Researcher: The target is a bacterial DUF1364 family protein: MNWRSEKLLAAARDLPCQRCGASDGTVVAAHSNQLRDGKGRSIKAHDYRIAALCYRCHMEIDQGSKMSREERVEAWESAHRRTIGALFEAGRIVCNGR

The starting antibody Fv, numbered sequentially along each chain, is: VH: QVQLTESGPGLVAPSQSLSITCTVSGFSLEGVEIHWVRQPPGKGLEWLVVIYNVENTGYNSALKSRLSISKDNSKSQVFLKMNSLQTDDTAMYYCARGVSMSYWGQGTTLTVSS VL: DIELTQSPATLSVTPGDSVSLSCRASQSNFGELHWYQQKSHESPRLLIKYVSTLESGIPSRFSGSGSGTDFTLSINSVETEDFGMYFCQQRQIGSATFGGGTKLEIK

The two are predicted to dock like this:
């Protein structure tokens, strides 16, 4: 059902935090919490909907009480765009040509 | 309702230091990024600094040796300090909230003059 | 160092005209390109975020487009309240850059 790639998740963990820039060894591939991305009960979103986030940024974006939902989604989407871009630019993702 | 309000000394002599404060209301500062942006009279916007938290900040590279930023979440305040002021630091100083800077204060004027 | 070049510096138009304002980035920005309006004696106001997303409360006569390094703000049928300064802004991790601005003024 949802798209999965452990290689993609591993590549994202090699990036600095795509929100604050930290390279502190805590970066994870943080999945989207949005239903449109395949999020469900006990089901993570598609692996192509991830953001490389350090522990602190991940907690701030994922924990609801400190940021509005709208602001958390915006921060996550920004980090997601940068994660995908950085992986392409580093050659970790390539498009197979014809 | 989300509000940001800048306050500062207004007039400062050259070579002195600036300290200006952004006081926020209607939201918690924890986890929220705050930017400082200035605008010299009749000129464009110049980004200065962002703070995510006390350990994670980013500075305009041309000004980084003279800038520092901090915040006190319990007071809902963000502080900008700038050292070695010159007359060309005269500007309106704004604080702004968010990744896309969707909320702005009204600004506070700094004049650097003898 | 990231640079944003806005053109033209000044655009003189009659209300009812449709206009396009250009912003060119020195580097790709992953769609982290935003547009702001600043009227005389006011703070900047976010118009368009992420290239093409209209901010809540902004009239639909404003639109944004572009990709890579070339971006455009369009105003369909300029109204008298639209005169003022327009800035593009690009976000980077831990920084941001503003363009020099375009002044939209009445002809």
């Amino acid at each position: 059902m949802n798209w999965r790639s452990e290689k993609l998740l591993a590549a994202a963990r090699d990036l600095p935090c795509q929100r604050c820039g930290a390279s502190d060894g805590t970066v994870v591939a943080a999945h989207s919490n949005q239903l449109r991305d395949g999020k469900g009960r006990s089901i993570k979103a598609h692996d192509y909907r991830i953001a490389a986030l350090c522990y602190r940024c991940h907690m701030e974006i994922d924990q609801g009480s400190k940021m509005s939902r709208e602001e958390r989604v915006e921060a996550w989407e920004s980090a997601h765009r940068r994660t995908i871009g950085a992986l392409f630019e580093a050659g970790r993702i390539v498009c197979n040509g014809r | 309702q989300v509000q940001l309000t800048e306050s500062g000394p207004g007039l400062v002599a050259p070579s002195q230091s600036l300290s200006i404060t952004c006081t926020v209301s209607g939201f918690s500062l924890e986890g929220v990024e705050i930017h400082w942006v200035r605008q010299p009279p009749g000129k464009g916007l110049e980004w200065l600094v962002v703070i995510y938290n006390v350990e994670n900040t980013g500075y305009n590279s041309a000004l980084k040796s003279r800038l520092s930023i901090s915040k006190d979440n319990s007071k809902s305040q963000v502080f900008l300090k700038m050292n070695s002021l010159q007359t060309d630091d005269t500007a309106m100083y704004y604080c702004a909230r968010g990744v896309s800077m969707s909320y702005w204060g009204q600004g506070t004027t700094l004049t650097v003059s003898s | 160092d990231i640079e944003l070049t806005q053109s033209p510096a000044t655009l003189s138009v009659t209300p009812g005209d449709s206009v396009s304002l250009s912003c060119r980035a020195s580097q790709s920005n992953f769609g982290e390109l935003h547009w702001y309006q600043q009227k005389s004696h006011e703070s900047p106001r976010l118009l368009i975020k992420y290239v093409s997303t209209l901010e809540s409360g902004i009239p639909s006569r404003f639109s944004g487009s572009g990709s890579g390094t070339d971006f455009t703000l369009s105003i369909n049928s300029v109204e008298t309240e639209d005169f003022g300064m327009y800035f593009c802004q690009q976000r980077q991790i831990g920084s941001a850059t503003f363009g020099g601005g375009t002044k939209l003024e009445i002809k």

Modeller: All structures and binding changes here are computational predictions, not observations.

Researcher: What happens with VH asparagine 53 to proline in CDR-H2, plus VH serine 100 to asparagine in CDR-H3?

Modeller: Predicted binding is much weaker. In the starting design, our template, VH Asn53 hydrogen-bonds to target Arg56 and VH Ser100 to target Glu74. The mutant has no reliable pose. Proline lacks a polar side chain and constrains the backbone, but either edit could be responsible.

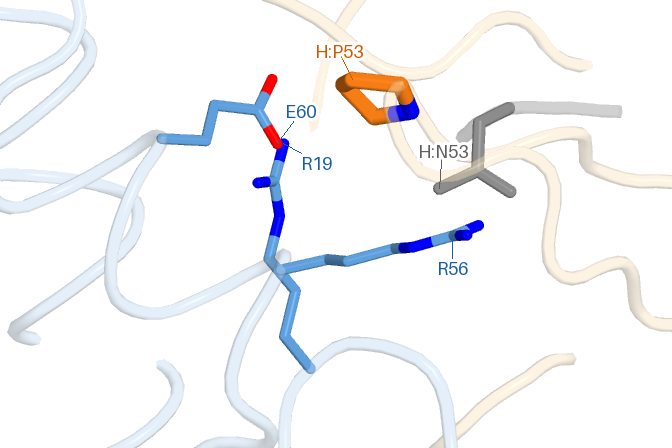
VH asparagine 53 to proline near target Arg19, Arg56 and Glu60, with the old side chain gray, the new one orange and target residues blue. The close-ups each come from a single predicted structure, whose polar contacts are dashed; some don't hold up in repeat predictions, and the text doesn't count them.

Researcher: And VH serine 28 to glutamate, in CDR-H1?

Modeller: Predicted binding is about the same, so the template stays. Serine only grazes target Lys66, whereas glutamate lies against it and forms a salt bridge. Exposed charge pairs often gain little over their interactions with water, which may apply here.

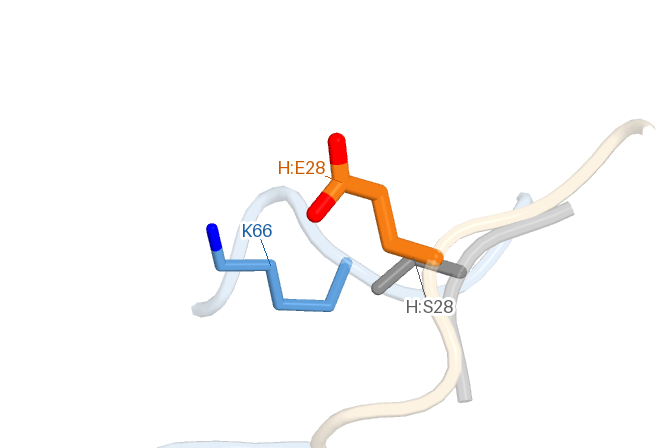
VH serine 28 to glutamate beside target Lys66.

Researcher: What about VH glutamate 33 to histidine in CDR-H1, with VH tyrosine 52 to aspartate in CDR-H2?

Modeller: The calculation strongly disfavors them and settles on no pose. In the template, VH Tyr52 rests on target Arg19 and Cys20 and hydrogen-bonds to the Arg19 backbone, while VH Glu33 brushes that arginine. Losing the ring, the nearby acid or both may undermine the hold on this target loop.

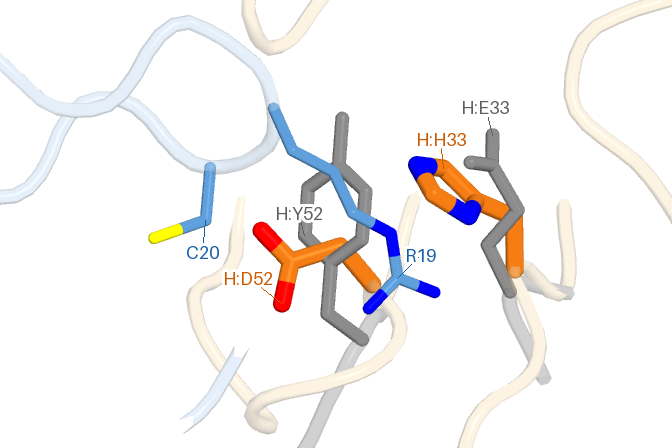
VH glutamate 33 to histidine and tyrosine 52 to aspartate, laid onto the template's pose by target Arg19 and Cys20.

Researcher: Suppose CDR-H2 takes VH tyrosine 52 to glutamate and asparagine 56 to tryptophan?

Modeller: Predicted binding is far weaker, and the placement is uncertain. Both original residues lean on target Cys20. One edit removes an aromatic surface and the other adds considerable bulk, and their effects cannot be separated.

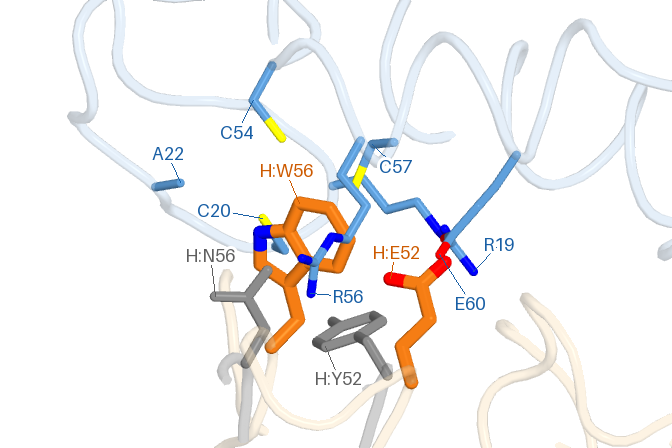
VH tyrosine 52 to glutamate and asparagine 56 to tryptophan, laid onto the template's pose near target Arg19, Cys20 and Arg56.

Researcher: How does VH glycine 31 to arginine fare in CDR-H1?

Modeller: It is heavily disfavored by the calculation. The backbone of VH Gly31 hydrogen-bonds to target Arg19, and the mutant yields no dependable pose. That close approach may need glycine's small size or flexibility, and another positive charge may be unwelcome.

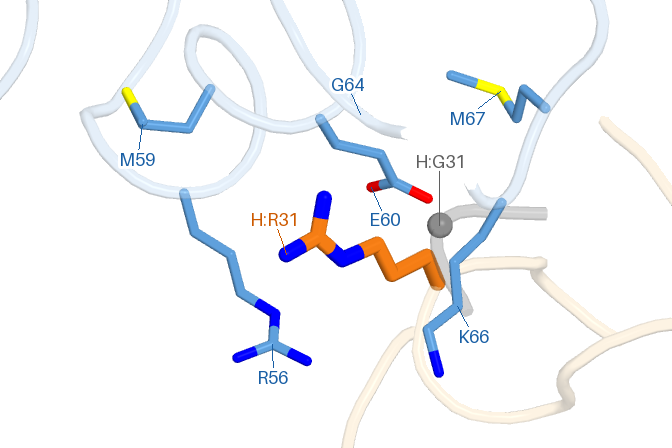
VH glycine 31 to arginine near target Arg56, Glu60, Lys66 and Met67.

Researcher: What of VH valine 54 to threonine in CDR-H2, together with VL isoleucine 93 to valine in CDR-L3?

Modeller: Predicted binding is stronger, and this mutant becomes the template. VH Val54 had no consistent contact, but threonine, similar in shape and more polar, settles against target Cys20 and Arg56. The shorter VL Val93 keeps target Gln18 and Arg82 while releasing Cys20.

Elsewhere, VH Asn56 gains a hydrogen bond to the target's Cys20 backbone, VH Val32 meets target Met67, and VL Glu32 pairs with target Arg82, although VH Tyr52 loses its hydrogen bond. The interface seems to reseat, and neither edit can take sole credit.

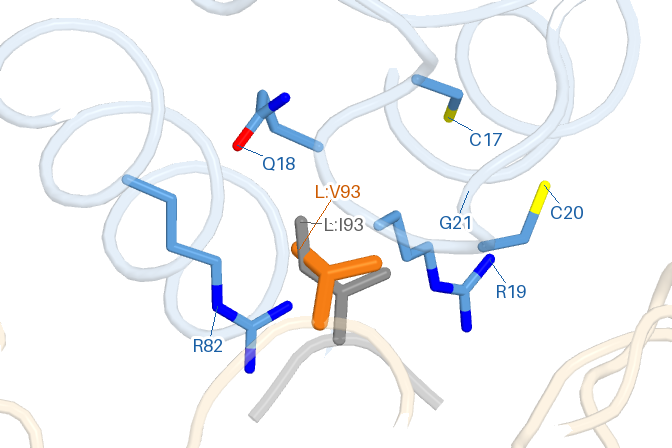
VL isoleucine 93 to valine near target Gln18, Cys20 and Arg82.

Researcher: And VL serine 28 to tryptophan in CDR-L1, with VL valine 93 to tryptophan?

Modeller: The calculation disfavors this mutant. Neither residue at VL 28 engages the target steadily. VL Trp93 trades target Gln18 and Arg82 for packing on Cys20 and Gly21 and backbone hydrogen bonds to Arg19 and Cys20. Those look attractive, so the contacts do not readily explain the loss.

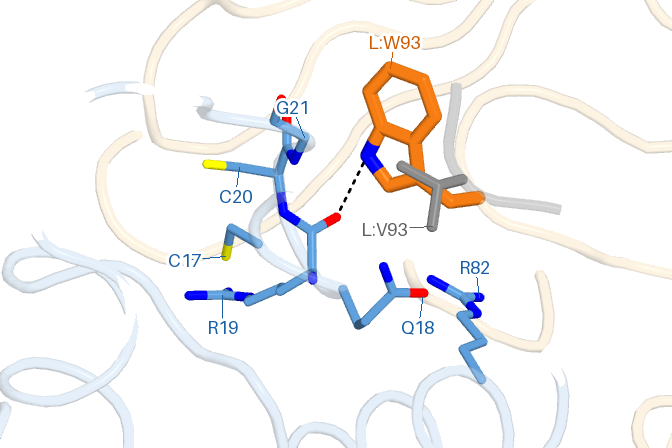
VL valine 93 to tryptophan among target Gln18, Arg19, Cys20, Gly21 and Arg82.

Researcher: What about VH tyrosine 52 to aspartate with asparagine 53 to serine?

Modeller: Predicted binding weakens sharply. VH Asp52 hardly reaches target Arg19 and Cys20, which the ring covered. VH Ser53 hydrogen-bonds to target Arg19, where asparagine made only glancing contact, but VH Gly31 loses its bond to that arginine and VH Thr54 leaves target Cys20. A new polar contact apparently cannot make up for the lost packing.

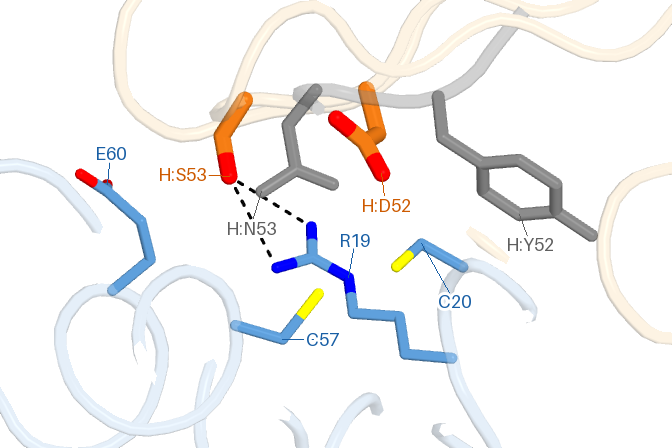
VH tyrosine 52 to aspartate and asparagine 53 to serine near target Arg19, Cys20 and Glu60.

Researcher: Does VH serine 28 to threonine matter?

Modeller: The calculation is essentially indifferent. Both residues lie against target Lys66 in this template, so the extra methyl group seems to add little.

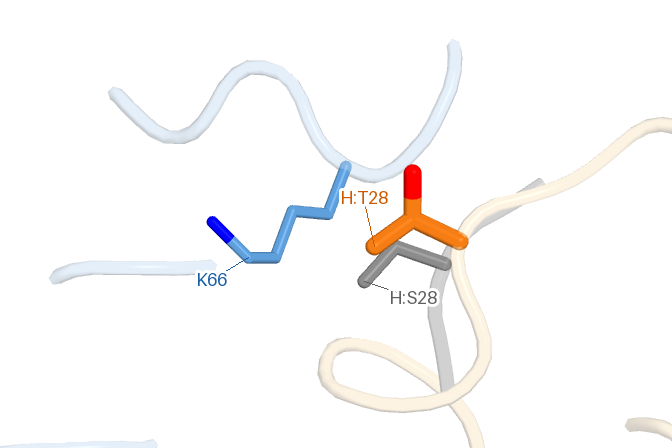
VH serine 28 to threonine beside target Lys66.

Researcher: How about VH threonine 54 to glutamate and asparagine 56 to serine?

Modeller: Predicted binding hardly moves, and the template stands. VH Glu54 replaces packing on target Cys20 and Arg56 with a salt bridge to Arg56. VH Ser56 touches target Cys20 without asparagine's backbone hydrogen bond, while VH Tyr52 regains its own. Gains and losses may cancel.

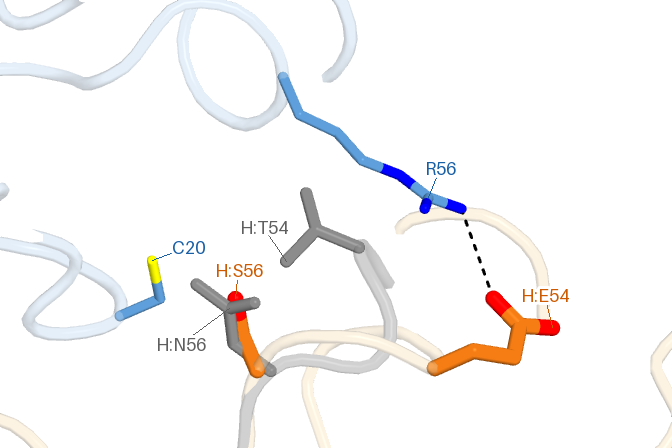
VH threonine 54 to glutamate and asparagine 56 to serine by target Cys20 and Arg56, with the template laid onto the mutant's pose.

Researcher: What if CDR-H1 takes VH serine 28 to leucine and glutamate 30 to arginine?

Modeller: Predicted binding is weaker. VH Leu28 touches target Lys66 as serine did. VH Arg30 also lies against that lysine, replacing a salt bridge with neighboring positive charges. The charge reversal is the likelier cause, though it is not isolated.

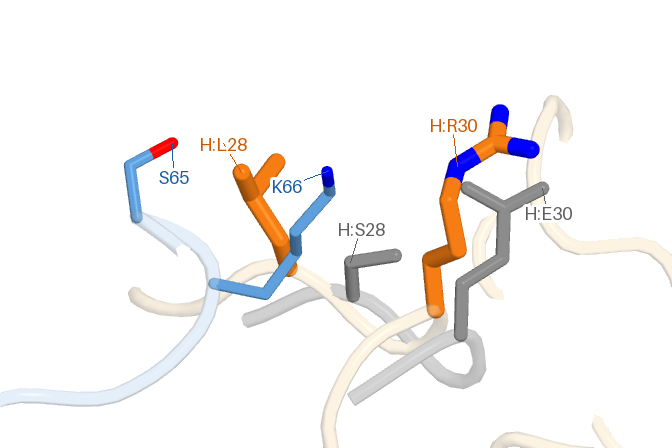
VH serine 28 to leucine and glutamate 30 to arginine near target Ser65 and Lys66.

Researcher: And VL glycine 94 to glutamine, in CDR-L3?

Modeller: The calculation favors it, and it joins the template. Glycine made no lasting contact, whereas VL Gln94 hydrogen-bonds to the backbone of target Cys20 and rests on Gly21. Its length and amide group plausibly suit this loop's accessible backbone. VH Asn56 gives up its bond to target Cys20, while VH Tyr52 recovers its bond to target Arg19 and VH Val99 meets target Ala75.

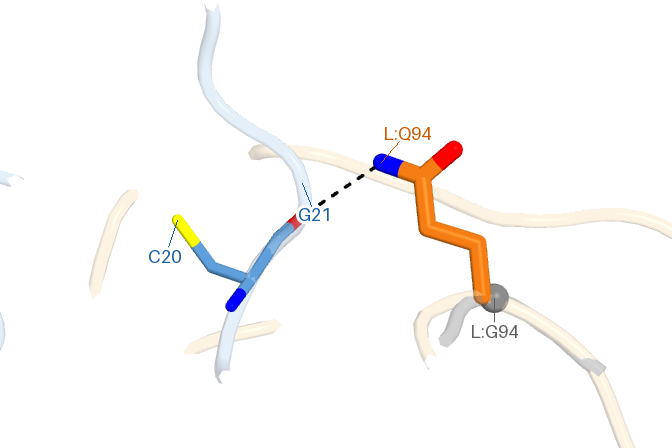
VL glycine 94 to glutamine beside target Cys20 and Gly21.

Researcher: What happens with VH tyrosine 52 to glutamate plus serine 100 to isoleucine?

Modeller: Predicted binding is much weaker, with no trustworthy pose. The mutant removes both the ring covering target Arg19 and Cys20 and the hydroxyl bonded to target Glu74. Either loss could matter.

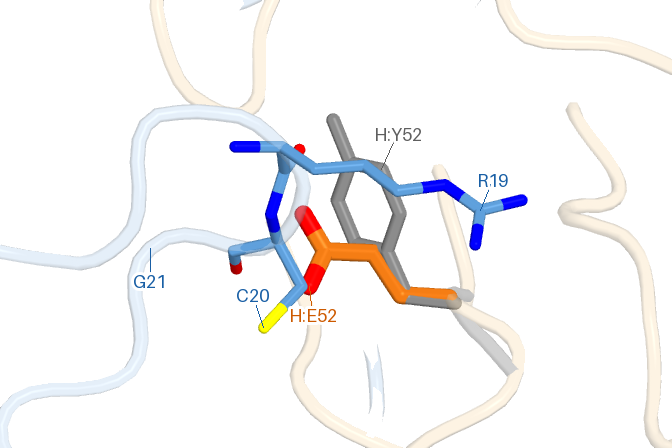
VH tyrosine 52 to glutamate, laid onto the template's pose near target Arg19, Cys20 and Gly21.

Researcher: And VH asparagine 56 to leucine alone?

Modeller: This is strongly disfavored by the calculation. Asparagine sits against target Cys20, but the leucine mutant cannot be placed reliably. Since the mutant carrying serine here held up, leucine's greater bulk or lack of polarity may be the trouble.

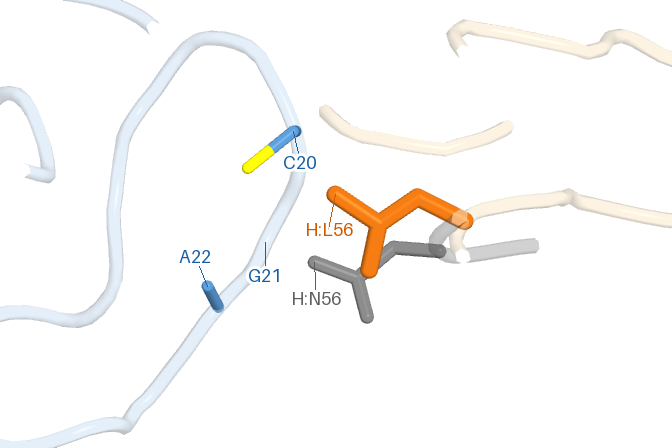
VH asparagine 56 to leucine near target Cys20, Gly21 and Ala22.

Researcher: What about VH tyrosine 52 to leucine with asparagine 53 to aspartate?

Modeller: Predicted binding is far weaker. VH Leu52 still covers target Arg19 and Cys20 but lacks tyrosine's hydrogen bond. VH Asp53 exchanges a backbone hydrogen bond with target Arg56 for a salt bridge to Arg19, and comes close to the like-charged Glu60. VH Gly31 also loses its bond to target Arg19, and VH Glu55 its salt bridge to target Arg56.

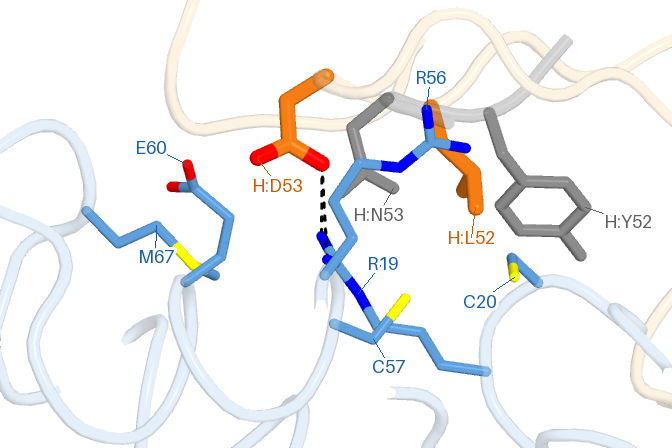
VH tyrosine 52 to leucine and asparagine 53 to aspartate near target Arg19, Cys20, Arg56 and Glu60.

Researcher: And VH asparagine 53 to aspartate by itself?

Modeller: It is disfavored by the calculation, though less severely. Aspartate holds no stable contact, VH Thr54 leaves target Cys20, and VH Glu55 again loses target Arg56. An acid may sit poorly near target Glu60. The comparison also suggests that replacing VH Tyr52 added to the previous mutant's loss.

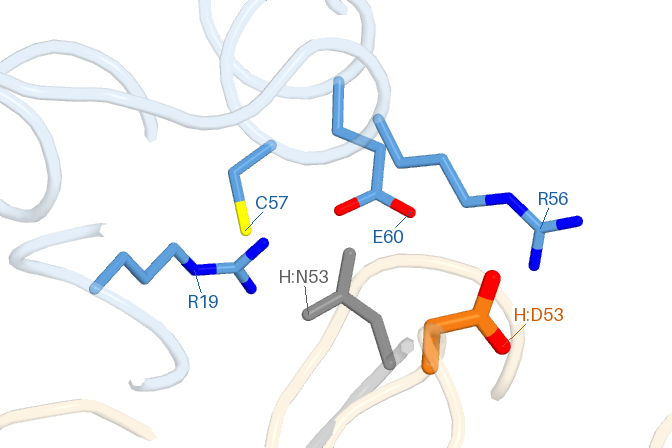
VH asparagine 53 to aspartate near target Arg19, Arg56 and Glu60.

Researcher: How do VH glutamate 30 to glutamine and, in CDR-H3, VH valine 99 to tyrosine fare?

Modeller: Predicted binding weakens. VH Gln30 lies against target Lys66, which glutamate only skims in this template. VH Tyr99 abandons target Ala75 to hydrogen-bond with Arg82. VL Glu32 switches from target Arg82 to Arg81, and both VH Ser100 and VL Tyr50 lose their hydrogen bonds to target Glu74. The large ring may disturb the fit along this helix, though the edits are not separated.

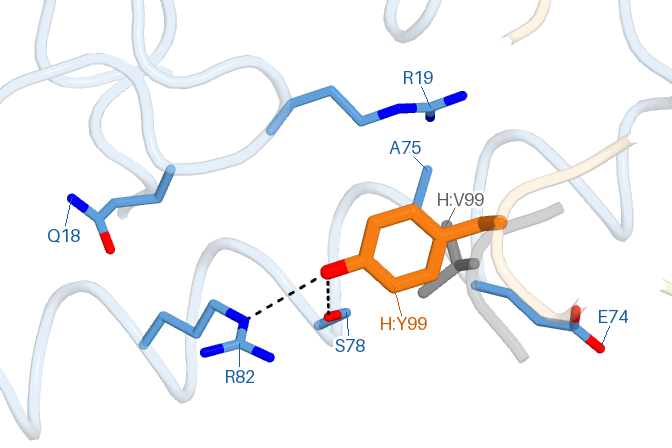
VH valine 99 to tyrosine near target Glu74, Ala75, Ser78 and Arg82.

Researcher: What of VH asparagine 56 to valine with valine 99 to isoleucine?

Modeller: Predicted binding is largely unchanged, so the template stays. VH Val56 keeps the contact with target Cys20, and VH Ile99 the one with target Ala75. Valine is nonpolar too, so leucine's failure at VH 56 more likely reflects size or shape than polarity.

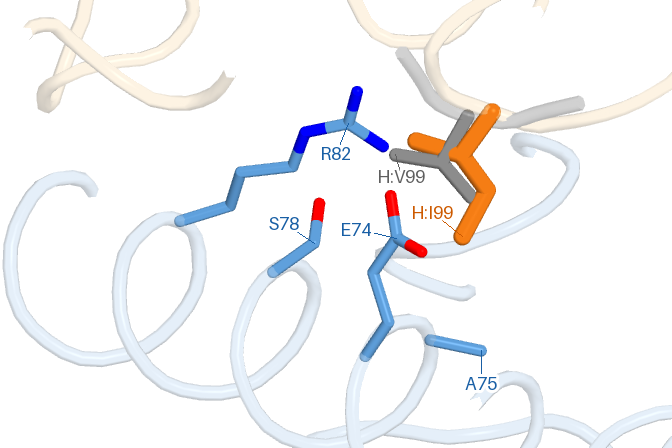
VH valine 99 to isoleucine near target Glu74, Ala75 and Ser78.

Researcher: Which design comes out best?

Modeller: The template carrying VH valine 54 to threonine, VL isoleucine 93 to valine and VL glycine 94 to glutamine. Its predicted binding is much stronger than the starting design's, and its interface is modelled with confidence.

Its sequence is: VH: QVQLTESGPGLVAPSQSLSITCTVSGFSLEGVEIHWVRQPPGKGLEWLVVIYNTENTGYNSALKSRLSISKDNSKSQVFLKMNSLQTDDTAMYYCARGVSMSYWGQGTTLTVSS VL: DIELTQSPATLSVTPGDSVSLSCRASQSNFGELHWYQQKSHESPRLLIKYVSTLESGIPSRFSGSGSGTDFTLSINSVETEDFGMYFCQQRQVQSATFGGGTKLEIK

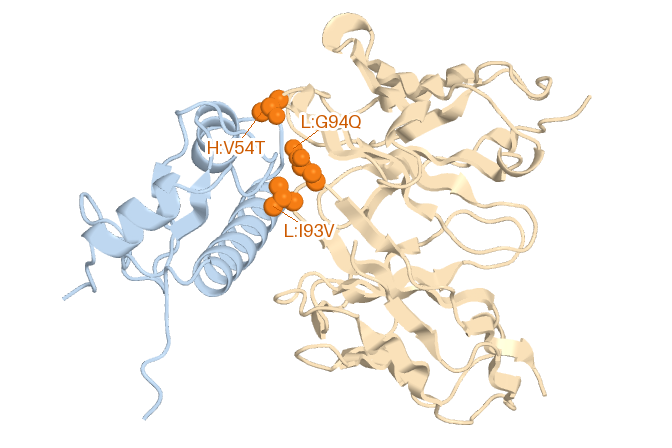
The final complex, with the target pale blue, the binder pale orange and side chains that differ from the start as orange spheres.

Researcher: So what does this target want from a binder?

Modeller: The predictions favor a close fit around the target loop from Gln18 to Gly21. That means glycine at VH 31, tyrosine at VH 52, a compact residue at VH 56, and glutamine at VL 94 to reach the target backbone. Neutral VH Asn53, small VH Thr54 and acidic VH Glu55 engage neighboring target Arg56, while VL Val93 rests on target Gln18.

Along the target helix from Glu71 to Glu89, the favored design pairs VH Arg97 with Glu71, VL Lys49 with Glu74 and VL Glu32 with Arg82, and lays VL Phe30 on Gly85 and Glu89. It offers target Glu74 the hydroxyls of VH Ser100 and VL Tyr50, and target Ala75 a modest aliphatic side chain at VH 99. VH 28 appears tolerant.

The predictions argue against arginine at VH 31, aspartate at VH 53 and leucine at VH 56. On the less direct evidence of paired edits, they also discourage replacing VH Tyr52 or Ser100, placing a positive charge at VH 30, and putting large rings at VH 99 or VL 93.